# Fitting a minibinder to the mixed surface of YtxJ

How can a small protein cover greasy side chains without stranding the polar groups beside them? This site on YtxJ, a redox-active protein of the bacillithiol system from Flavobacteriia, mixes hydrophobic and aromatic residues with charges, hydroxyls and an exposed loop backbone. Burying a polar group costs it its water, so a binder generally has to offer a partner in exchange.

Target sequence: MGFLNTIFGKNQDKLANIPWKPLRNIHQLDTIINDSNVHTHLIFKHSTRCGISSSVLRRFEKEFDTSLPVQLYFLDLLSHREISNEIEQRFGVAHQSPQVLILKGGKVEAHASHYDILAMRFS

Starting binder, 66 residues: QLPSDAEFRRLYREYARARGLPLTPQAAIEFVEAYIAANPEVGRIDLETVRRLARRLGFSDEDIFQ

Here is the predicted structure of the unmutated complex.
């Protein structure tokens, strides 16, 4: 009983509970903007090369309330810097890592970078 | 009040070793955050303080900010 449950119960599910949708196609921004008129959308920009980004992401995943009605998108900056550049051009929010943008009503309602991400409130 | 750079790096290596962490920017940031939490006279866990301490460990702004 305990040995098999211990093996299956270890480590896998607890490291990543957030229902991240990958943001890998620039045309997804149009969908995100349009759908933000119905549901709040959150874009988390992350770089595995950035030490602060890794620390903030880990703490964000631990603390975020997944029962909130927020659509969660994950942008890998090493693979898709061009999407971050498009966000900057379209919304006037300078690229930073890590960075969170909250989209609501077709616009960026709020954004925060670095450790300020951990102080954000969601509604 | 801060230890020398050599002693600060030694503390970082011991912190990482005790936790089985490789000596990466991620581990360095984790150590720096833990150090600030244990030594609040150094400052807050904010970008300026974390950058300052991580640079003493030999990490560049690119490693910290990317």
């Amino acid at each position: 009983m305990g040995f098999l449950n211990t093996i299956f119960g270890k480590n896998q599910d607890k490291l990543a509970n957030i229902p991240w949708k990958p943001l890998r196609n620039i045309h997804q921004l149009d969908t995100i903007i349009n759908d933000s008129n119905v549901h709040t959308h959150l874009i988390f920009k992350h770089s595995t090369r950035c030490g602060i980004s890794s620390s903030v992401l880990r703490r964000f995943e631990k603390e975020f309330d997944t029962s909130l009605p927020v659509q969660l998108y994950f942008l890998d900056l090493l693979s898709h810097r061009e999407i971050s550049n498009e966000i900057e051009q379209r919304f006037g929010v300078a690229h930073q890592s890590p960075q969170v943008l909250i989209l609501k009503g077709g616009k960026v309602e709020a954004h925060a970078s670095h450790y300020d991400i951990l102080a954000m409130r969601f509604s | 009040q801060l230890p020398s750079d050599a002693e600060f790096r030694r503390l970082y290596r011991e912190y990482a070793r005790a936790r089985g962490l490789p000596l990466t920017p991620q581990a360095a940031i984790e150590f720096v955050e833990a150090y600030i939490a244990a030594n609040p006279e150094v400052g807050r866990i904010d970008l300026e303080t974390v950058r300052r301490l991580a640079r003493r460990l030999g990490f560049s702004d690119e490693d910290i900010f990317q």

The structures are computed, and each verdict rests on a prediction about the interface, with no affinity measured.

At the start, binder helix 2 meets target Thr48, Gly51, Ile52, Ser55 and Tyr115. Helix 3 and the loop before it cover target Ile52, His114 and Tyr115, while helix 4 and the tail lie along target Arg49, Gly51 and Ile52. Each variant is built on and compared with the best design so far, called the reference. All substitutions are in the binder.

## 1. What does L47N do in helix 3?

Result: Computed binding goes up sharply, and this variant becomes the reference. Binder Leu47 rests against target His114, whereas Asn47 packs against target Tyr115 and hydrogen-bonds to its backbone and to Asp116. A small amide probably suits this polar edge because it satisfies groups that leucine can only cover. Elsewhere, binder Phe65 gains contact with Tyr115 and Gln66 bonds to the backbone of target Ser97, while binder Val50 and Ile64 stop packing against target Ile52.

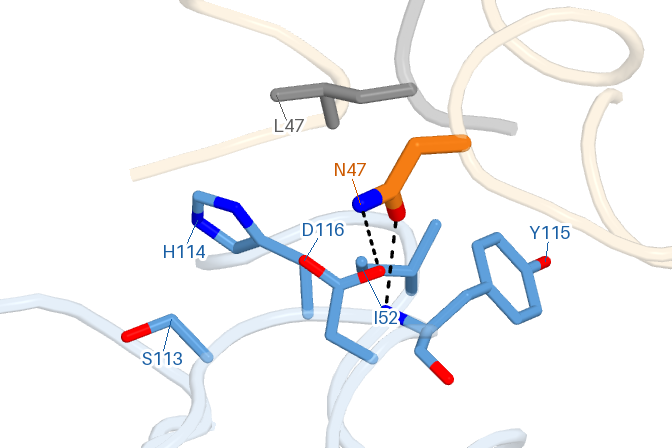
L47N near target His114, Tyr115 and Asp116, with the old side chain gray, the new one orange and target residues blue. In every panel, a dashed line is a polar contact in that particular model; some don't hold up in repeat predictions, and the text doesn't count them.

## 2. How does I64V fare in helix 4?

Result: Predicted binding holds steady, and the reference stays. Binder Ile64 and Val64 both hydrogen-bond to target Ile52 from backbone to backbone, an interaction that does not need isoleucine's extra carbon.

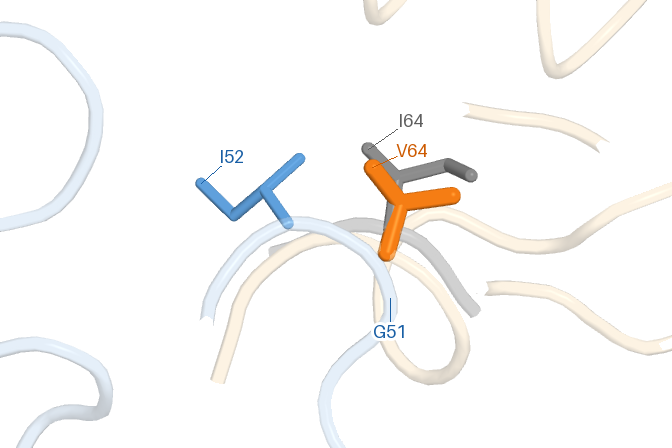
I64V beside target Gly51 and Ile52.

## 3. What happens when D63A removes a charge from helix 4?

Result: The variant ranks level with the reference and is not kept. Like Asp63, binder Ala63 bonds through its main chain to that of target Gly51. The carboxylate appears to add little.

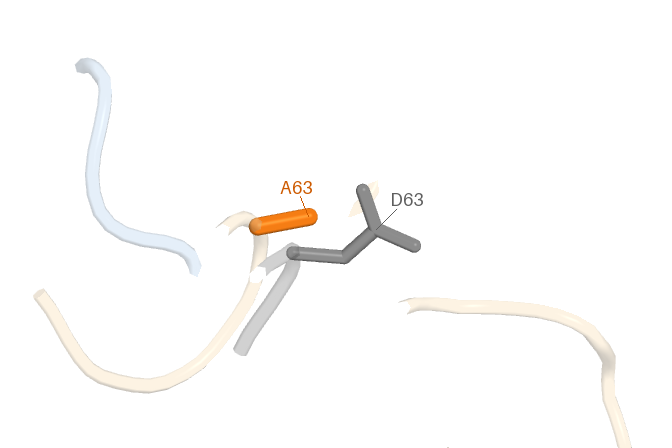
D63A, with no target residue near enough to draw.

## 4. What follows from D46T, in the loop before helix 3?

Result: Computed binding is about the same, so Asp46 stays. Either side chain only grazes target Tyr115. Binder Asn47 gains a hydrogen bond to the backbone of target Ser113, while Gln26, Asp63 and Ile64 lose theirs to target Thr48, Gly51 and Ile52, with little net effect.

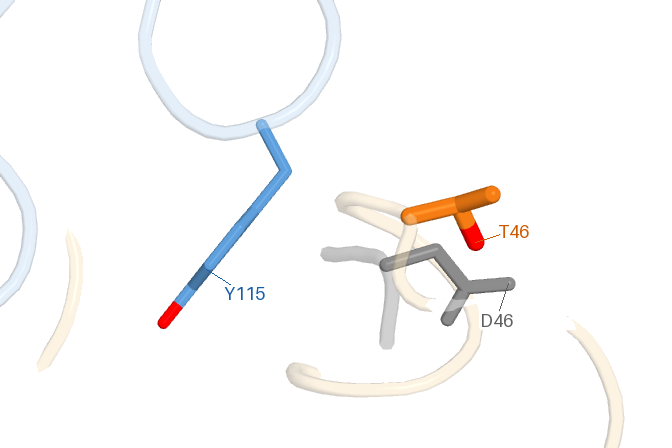
D46T near target Tyr115.

## 5. How does E33A + V50F perform across helices 2 and 3?

Result: The pair is predicted to weaken binding greatly and is dropped. Binder Glu33 hydrogen-bonds to target Ser55 and Tyr115 and forms a salt bridge with Arg59. Ala33 retains only packing and a backbone hydrogen bond with Arg59. Binder Phe50 lies against Tyr115 as Val50 does, but the pose shifts, binder Asp46 comes near the like charge of target Asp116, and bonds to the backbone of target Thr48, Gly51 and Ile52 disappear. The missing carboxylate, the bulkier ring or both could be responsible.

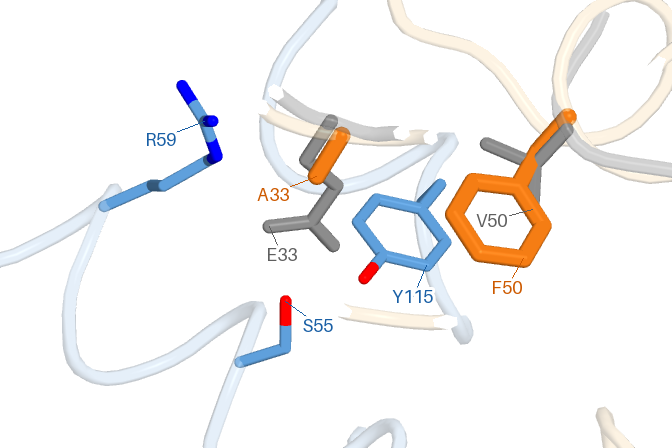
E33A + V50F near target Ser55, Arg59 and Tyr115, with the old binder overlaid on the new pose.

## 6. What is the effect of F65I in helix 4?

Result: This variant ranks far lower, and Phe65 stays. The binder's phenyl ring touches target Ile52, His114 and Tyr115, while Ile65 fails to reach Tyr115. Neighbouring binder Gln66 also loses target Cys50 and Ser97. A broad, flat ring probably fills this space better than a shorter, branched chain.

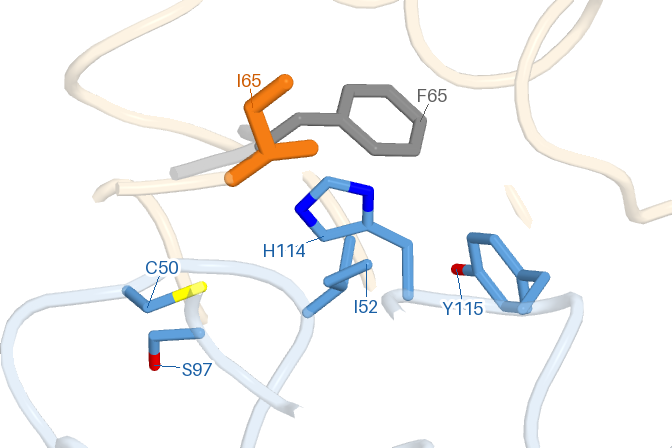
F65I among target Cys50, Ile52, Ser97, His114 and Tyr115.

## 7. What does E30L + I45V do in helix 2 and the following loop?

Result: The pair is predicted to improve binding, and both substitutions enter the reference. Binder position 30 has no lasting target contact as either residue, and Val45 packs against target Tyr115 as Ile45 does. Binder Phe65 gives up Tyr115 and gains a backbone hydrogen bond to target His114, while Gln66 loses target Cys50 and Ser97. These contacts do not clearly explain the gain, and neither substitution can be credited alone.

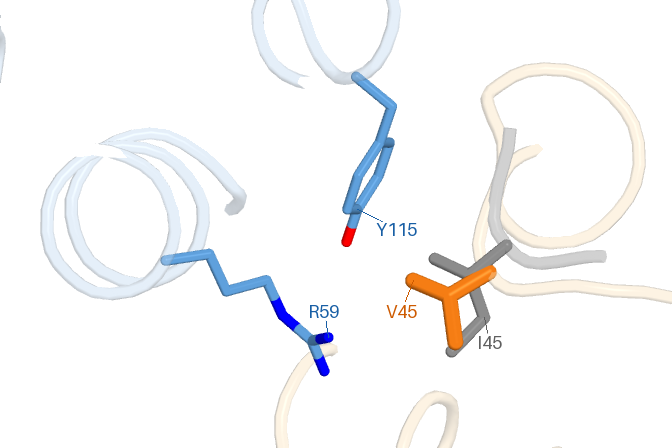
I45V near target Arg59 and Tyr115.

## 8. How does Q26E + E33D fare in helix 2?

Result: Computed binding goes down steeply, so neither substitution is kept. Binder Gln26 hydrogen-bonds to the backbone of target Thr48 and Arg49, but Glu26, lacking the amide donor, only packs against Gly51. The shorter binder Asp33 keeps target Ser55 and Arg59 and adds a salt bridge to Arg58, yet loses Tyr115. The pose moves, and binder Asp63 and Ile64 lose their backbone bonds to target Gly51 and Ile52. The added charge pairing evidently cannot make up for the combined losses.

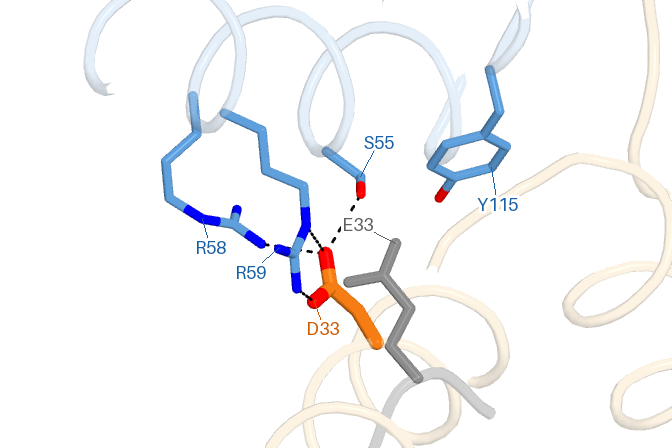
E33D among target Ser55, Arg58, Arg59 and Tyr115.

## 9. What happens when Y35F removes a hydroxyl from helix 2?

Result: The ranking hardly moves, and the reference stands. Neither ring at binder position 35 makes sustained contact with the target, so the hydroxyl has no evident interface role.

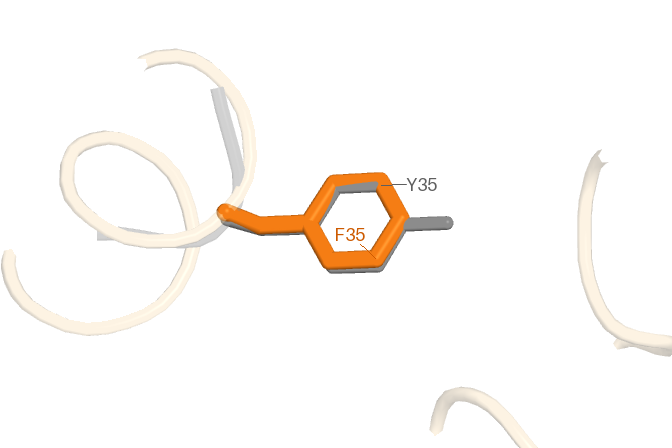
Y35F, with no target residue close enough to show.

## 10. What follows from L30Y + N47L in helices 2 and 3?

Result: Predicted binding is much weaker, and the pair is set aside. Binder Tyr30 reaches target Ser55, which Leu30 does not. Leu47 returns to target His114, giving up asparagine's hydrogen bonds to Tyr115 and Asp116. Binder Glu33 also loses its salt bridge to target Arg59, and Asp63 and Ile64 lose backbone bonds. Variant 1 makes the loss of Asn47 a likely cause, though Tyr30 may contribute.

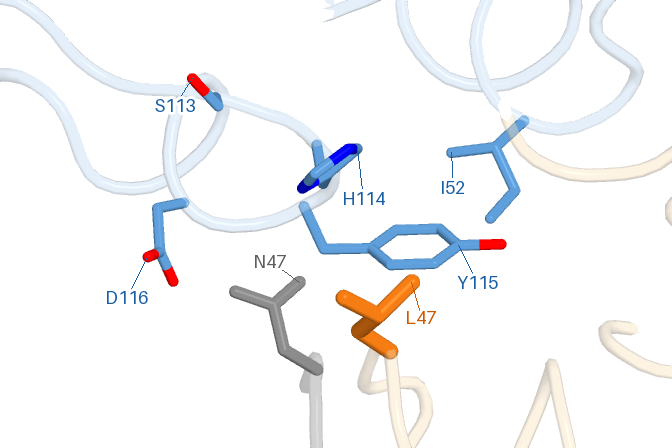
N47L near target His114, Tyr115 and Asp116.

## 11. What does Q26A do in helix 2?

Result: Computed binding is essentially unchanged, and Gln26 stays. Binder Ala26 loses the amide's hydrogen bonds to the backbone of target Thr48 and Arg49 and merely brushes Gly51. In this reference, the rest of the interface seems able to manage without them.

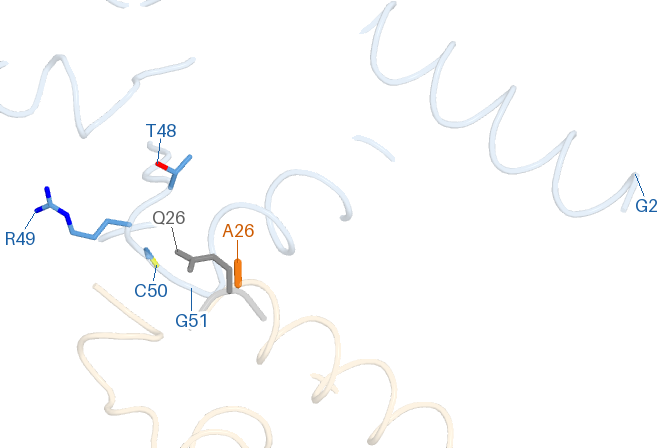
Q26A beside target Thr48, Arg49, Cys50 and Gly51.

## 12. How does P25I perform in helix 2?

Result: The substitution is predicted to strengthen binding and joins the reference. Binder Pro25 only skims target Gly51, whereas Ile25 packs against it. Glycine has no side chain and leaves its backbone exposed, so a hydrophobic group with more reach plausibly covers it better.

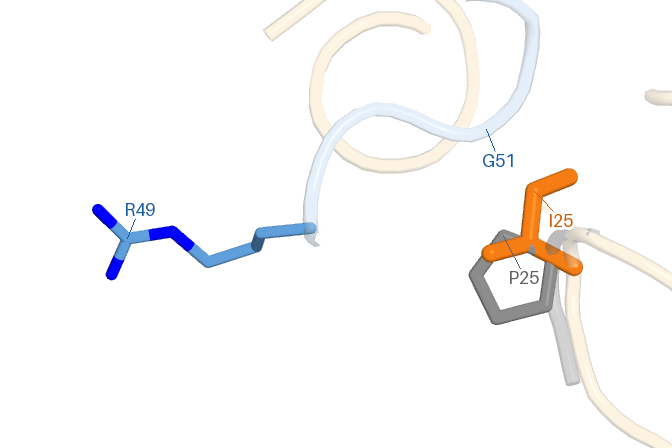
P25I near target Arg49 and Gly51.

## 13. What is the effect of E33S in helix 2?

Result: This variant ranks lower and is discarded. Binder Ser33 makes only glancing contact with target Ser55 and Tyr115, losing glutamate's hydrogen bonds to them, its packing against Tyr115 and its salt bridge to Arg59. This single substitution suggests that polarity is not enough and that the position needs length and charge.

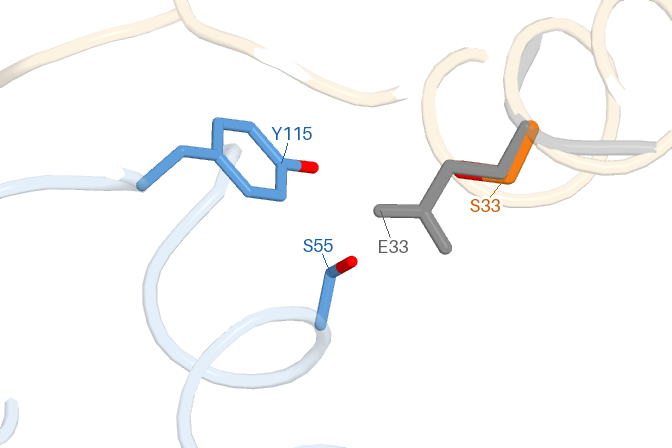
E33S near target Ser55 and Tyr115, with the old binder overlaid on the new pose.

## 14. What does Q26A do with Ile25 next to it?

Result: It is predicted to impair binding severely, so Gln26 is retained. Binder Ala26 loses the hydrogen bond to target Thr48's backbone and has no stable contact. The pose shifts: binder Ile29 leaves target Ile52, Asp63 and Ile64 lose their bonds to target Gly51, and binder Pro3 and Leu11 meet the target's N-terminal segment. Only P25I separates this variant from variant 11, so tolerance of a substitution appears to depend on its neighbours.

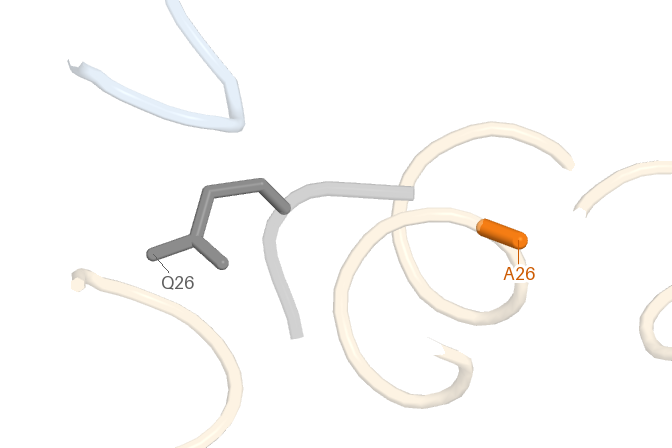
Q26A, with the old binder overlaid on the new pose and no target residue within drawing range.

## 15. How does L30I fare in helix 2?

Result: Predicted binding stays about level, and Leu30 remains. Binder Leu30 lightly touches target Arg58, and Ile30 makes no persistent contact. So marginal a touch seems to matter little.

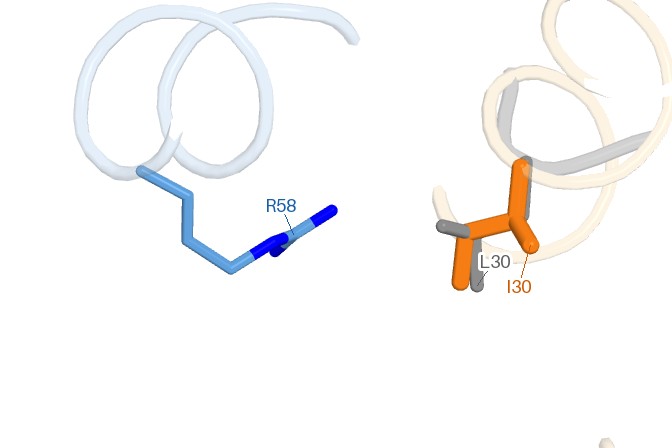
L30I near target Arg58.

## 16. What follows from D46N in the loop before helix 3?

Result: The variant ranks alongside the reference and is not adopted. Binder Asn46, like Asp46, just grazes target Tyr115. As with threonine, the negative charge appears dispensable here.

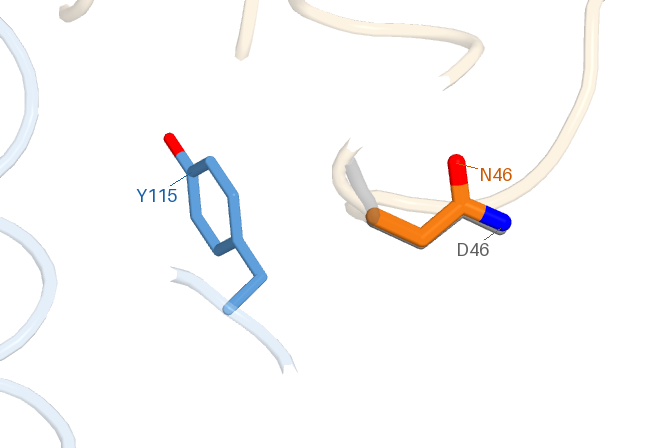
D46N near target Tyr115.

## 17. What does Q26R + Q66M do in helix 2 and the tail?

Result: Computed binding shows no real change, and the reference stays. Binder Arg26 trades the hydrogen bond to target Thr48 for faint contacts with Thr48, Gly51 and Ser54. Binder Met66 brushes target Cys50 as Gln66 does. Unless methionine compensates, losing that hydrogen bond cannot by itself explain variant 14. A long side chain may help preserve the pose.

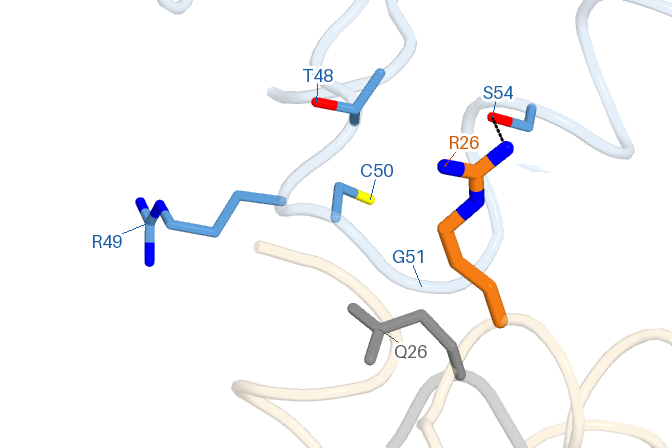
Q26R near target Thr48, Gly51 and Ser54.

## 18. How does E33L + F65L perform in helices 2 and 4?

Result: The pair ranks far lower and is dropped. In the reference, binder Glu33 engages target Ser55, Arg59 and Tyr115, and Phe65 lies against Ile52 and His114. The variant has no reliably predicted pose, so its contacts cannot be read. Leucine supplies neither a carboxylate nor a ring, which fits variants 6 and 13, but the effects cannot be separated.

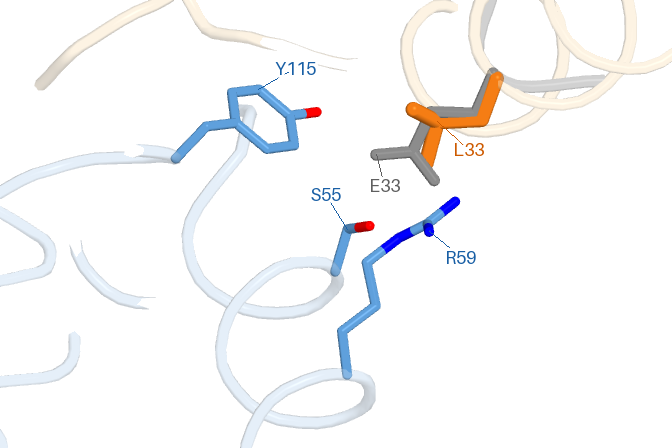
E33L near target Ser55, Arg59 and Tyr115, with the variant overlaid on the earlier design's pose.

## 19. What is the effect of D46I in the loop before helix 3?

Result: Computed binding goes down markedly, and Asp46 stays. Its faint contact with target Tyr115 does not explain this, and the variant cannot be placed with confidence. Aspartate, threonine and asparagine can all cap the start of a helix with a side-chain hydrogen bond, while isoleucine cannot. The substitution may therefore unsettle helix 3 and the adjacent binder Asn47.

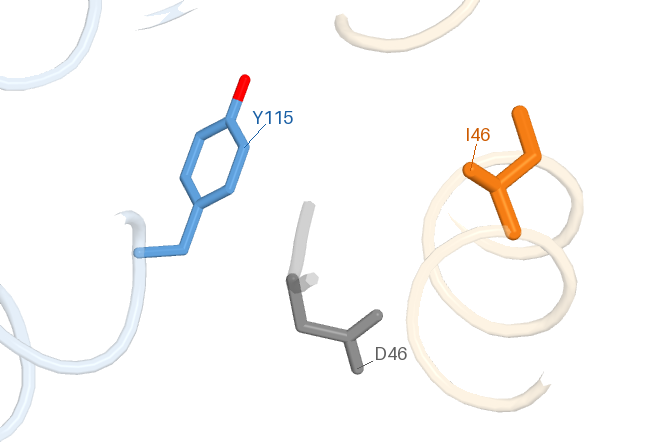
D46I near target Tyr115, with the variant overlaid on the earlier design's pose.

## What does this target want from a binder?

The best design is variant 12, carrying P25I + E30L + I45V + L47N. It ranks far higher than the start, and its interface is predicted with confidence.

Final sequence: QLPSDAEFRRLYREYARARGLPLTIQAAILFVEAYIAANPEVGRVDNETVRRLARRLGFSDEDIFQ

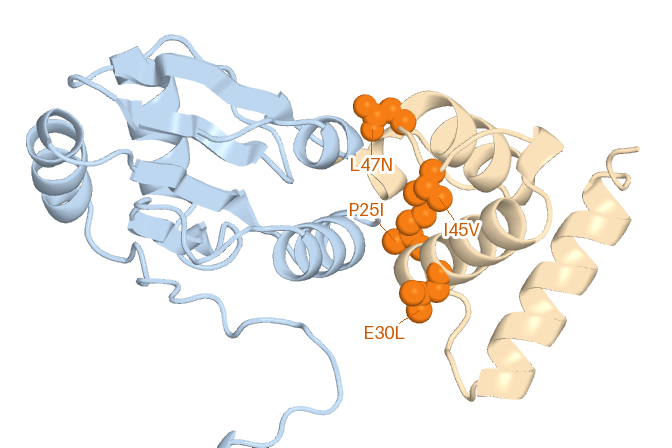
The final complex, with the target pale blue, the binder pale orange and side chains that differ from the start as orange spheres.

The predictions favor well-placed polar side chains around target Tyr115. Binder position 47 does best with asparagine, bonding to Tyr115's backbone and to Asp116. Position 33 does best with glutamate, which spans target Ser55, Arg59 and Tyr115.

Hydrophobic packing completes the modelled interface: binder Ile25 and Ile29 cover target Gly51, Ile29 and aromatic Phe65 meet Ile52, Phe65 also meets His114, and Val45 and Val50 lie against Tyr115. Binder positions 63 and 64 bond to target Gly51 and Ile52 through the backbone and tolerate the smaller side chains tried. Glutamine is the safer choice at binder position 26, and a small polar residue at 46.

The predictions argue against shortening or neutralizing binder Glu33, and against leucine at 47, an aliphatic residue at 65, isoleucine at 46 and alanine at 26 once Ile25 is present.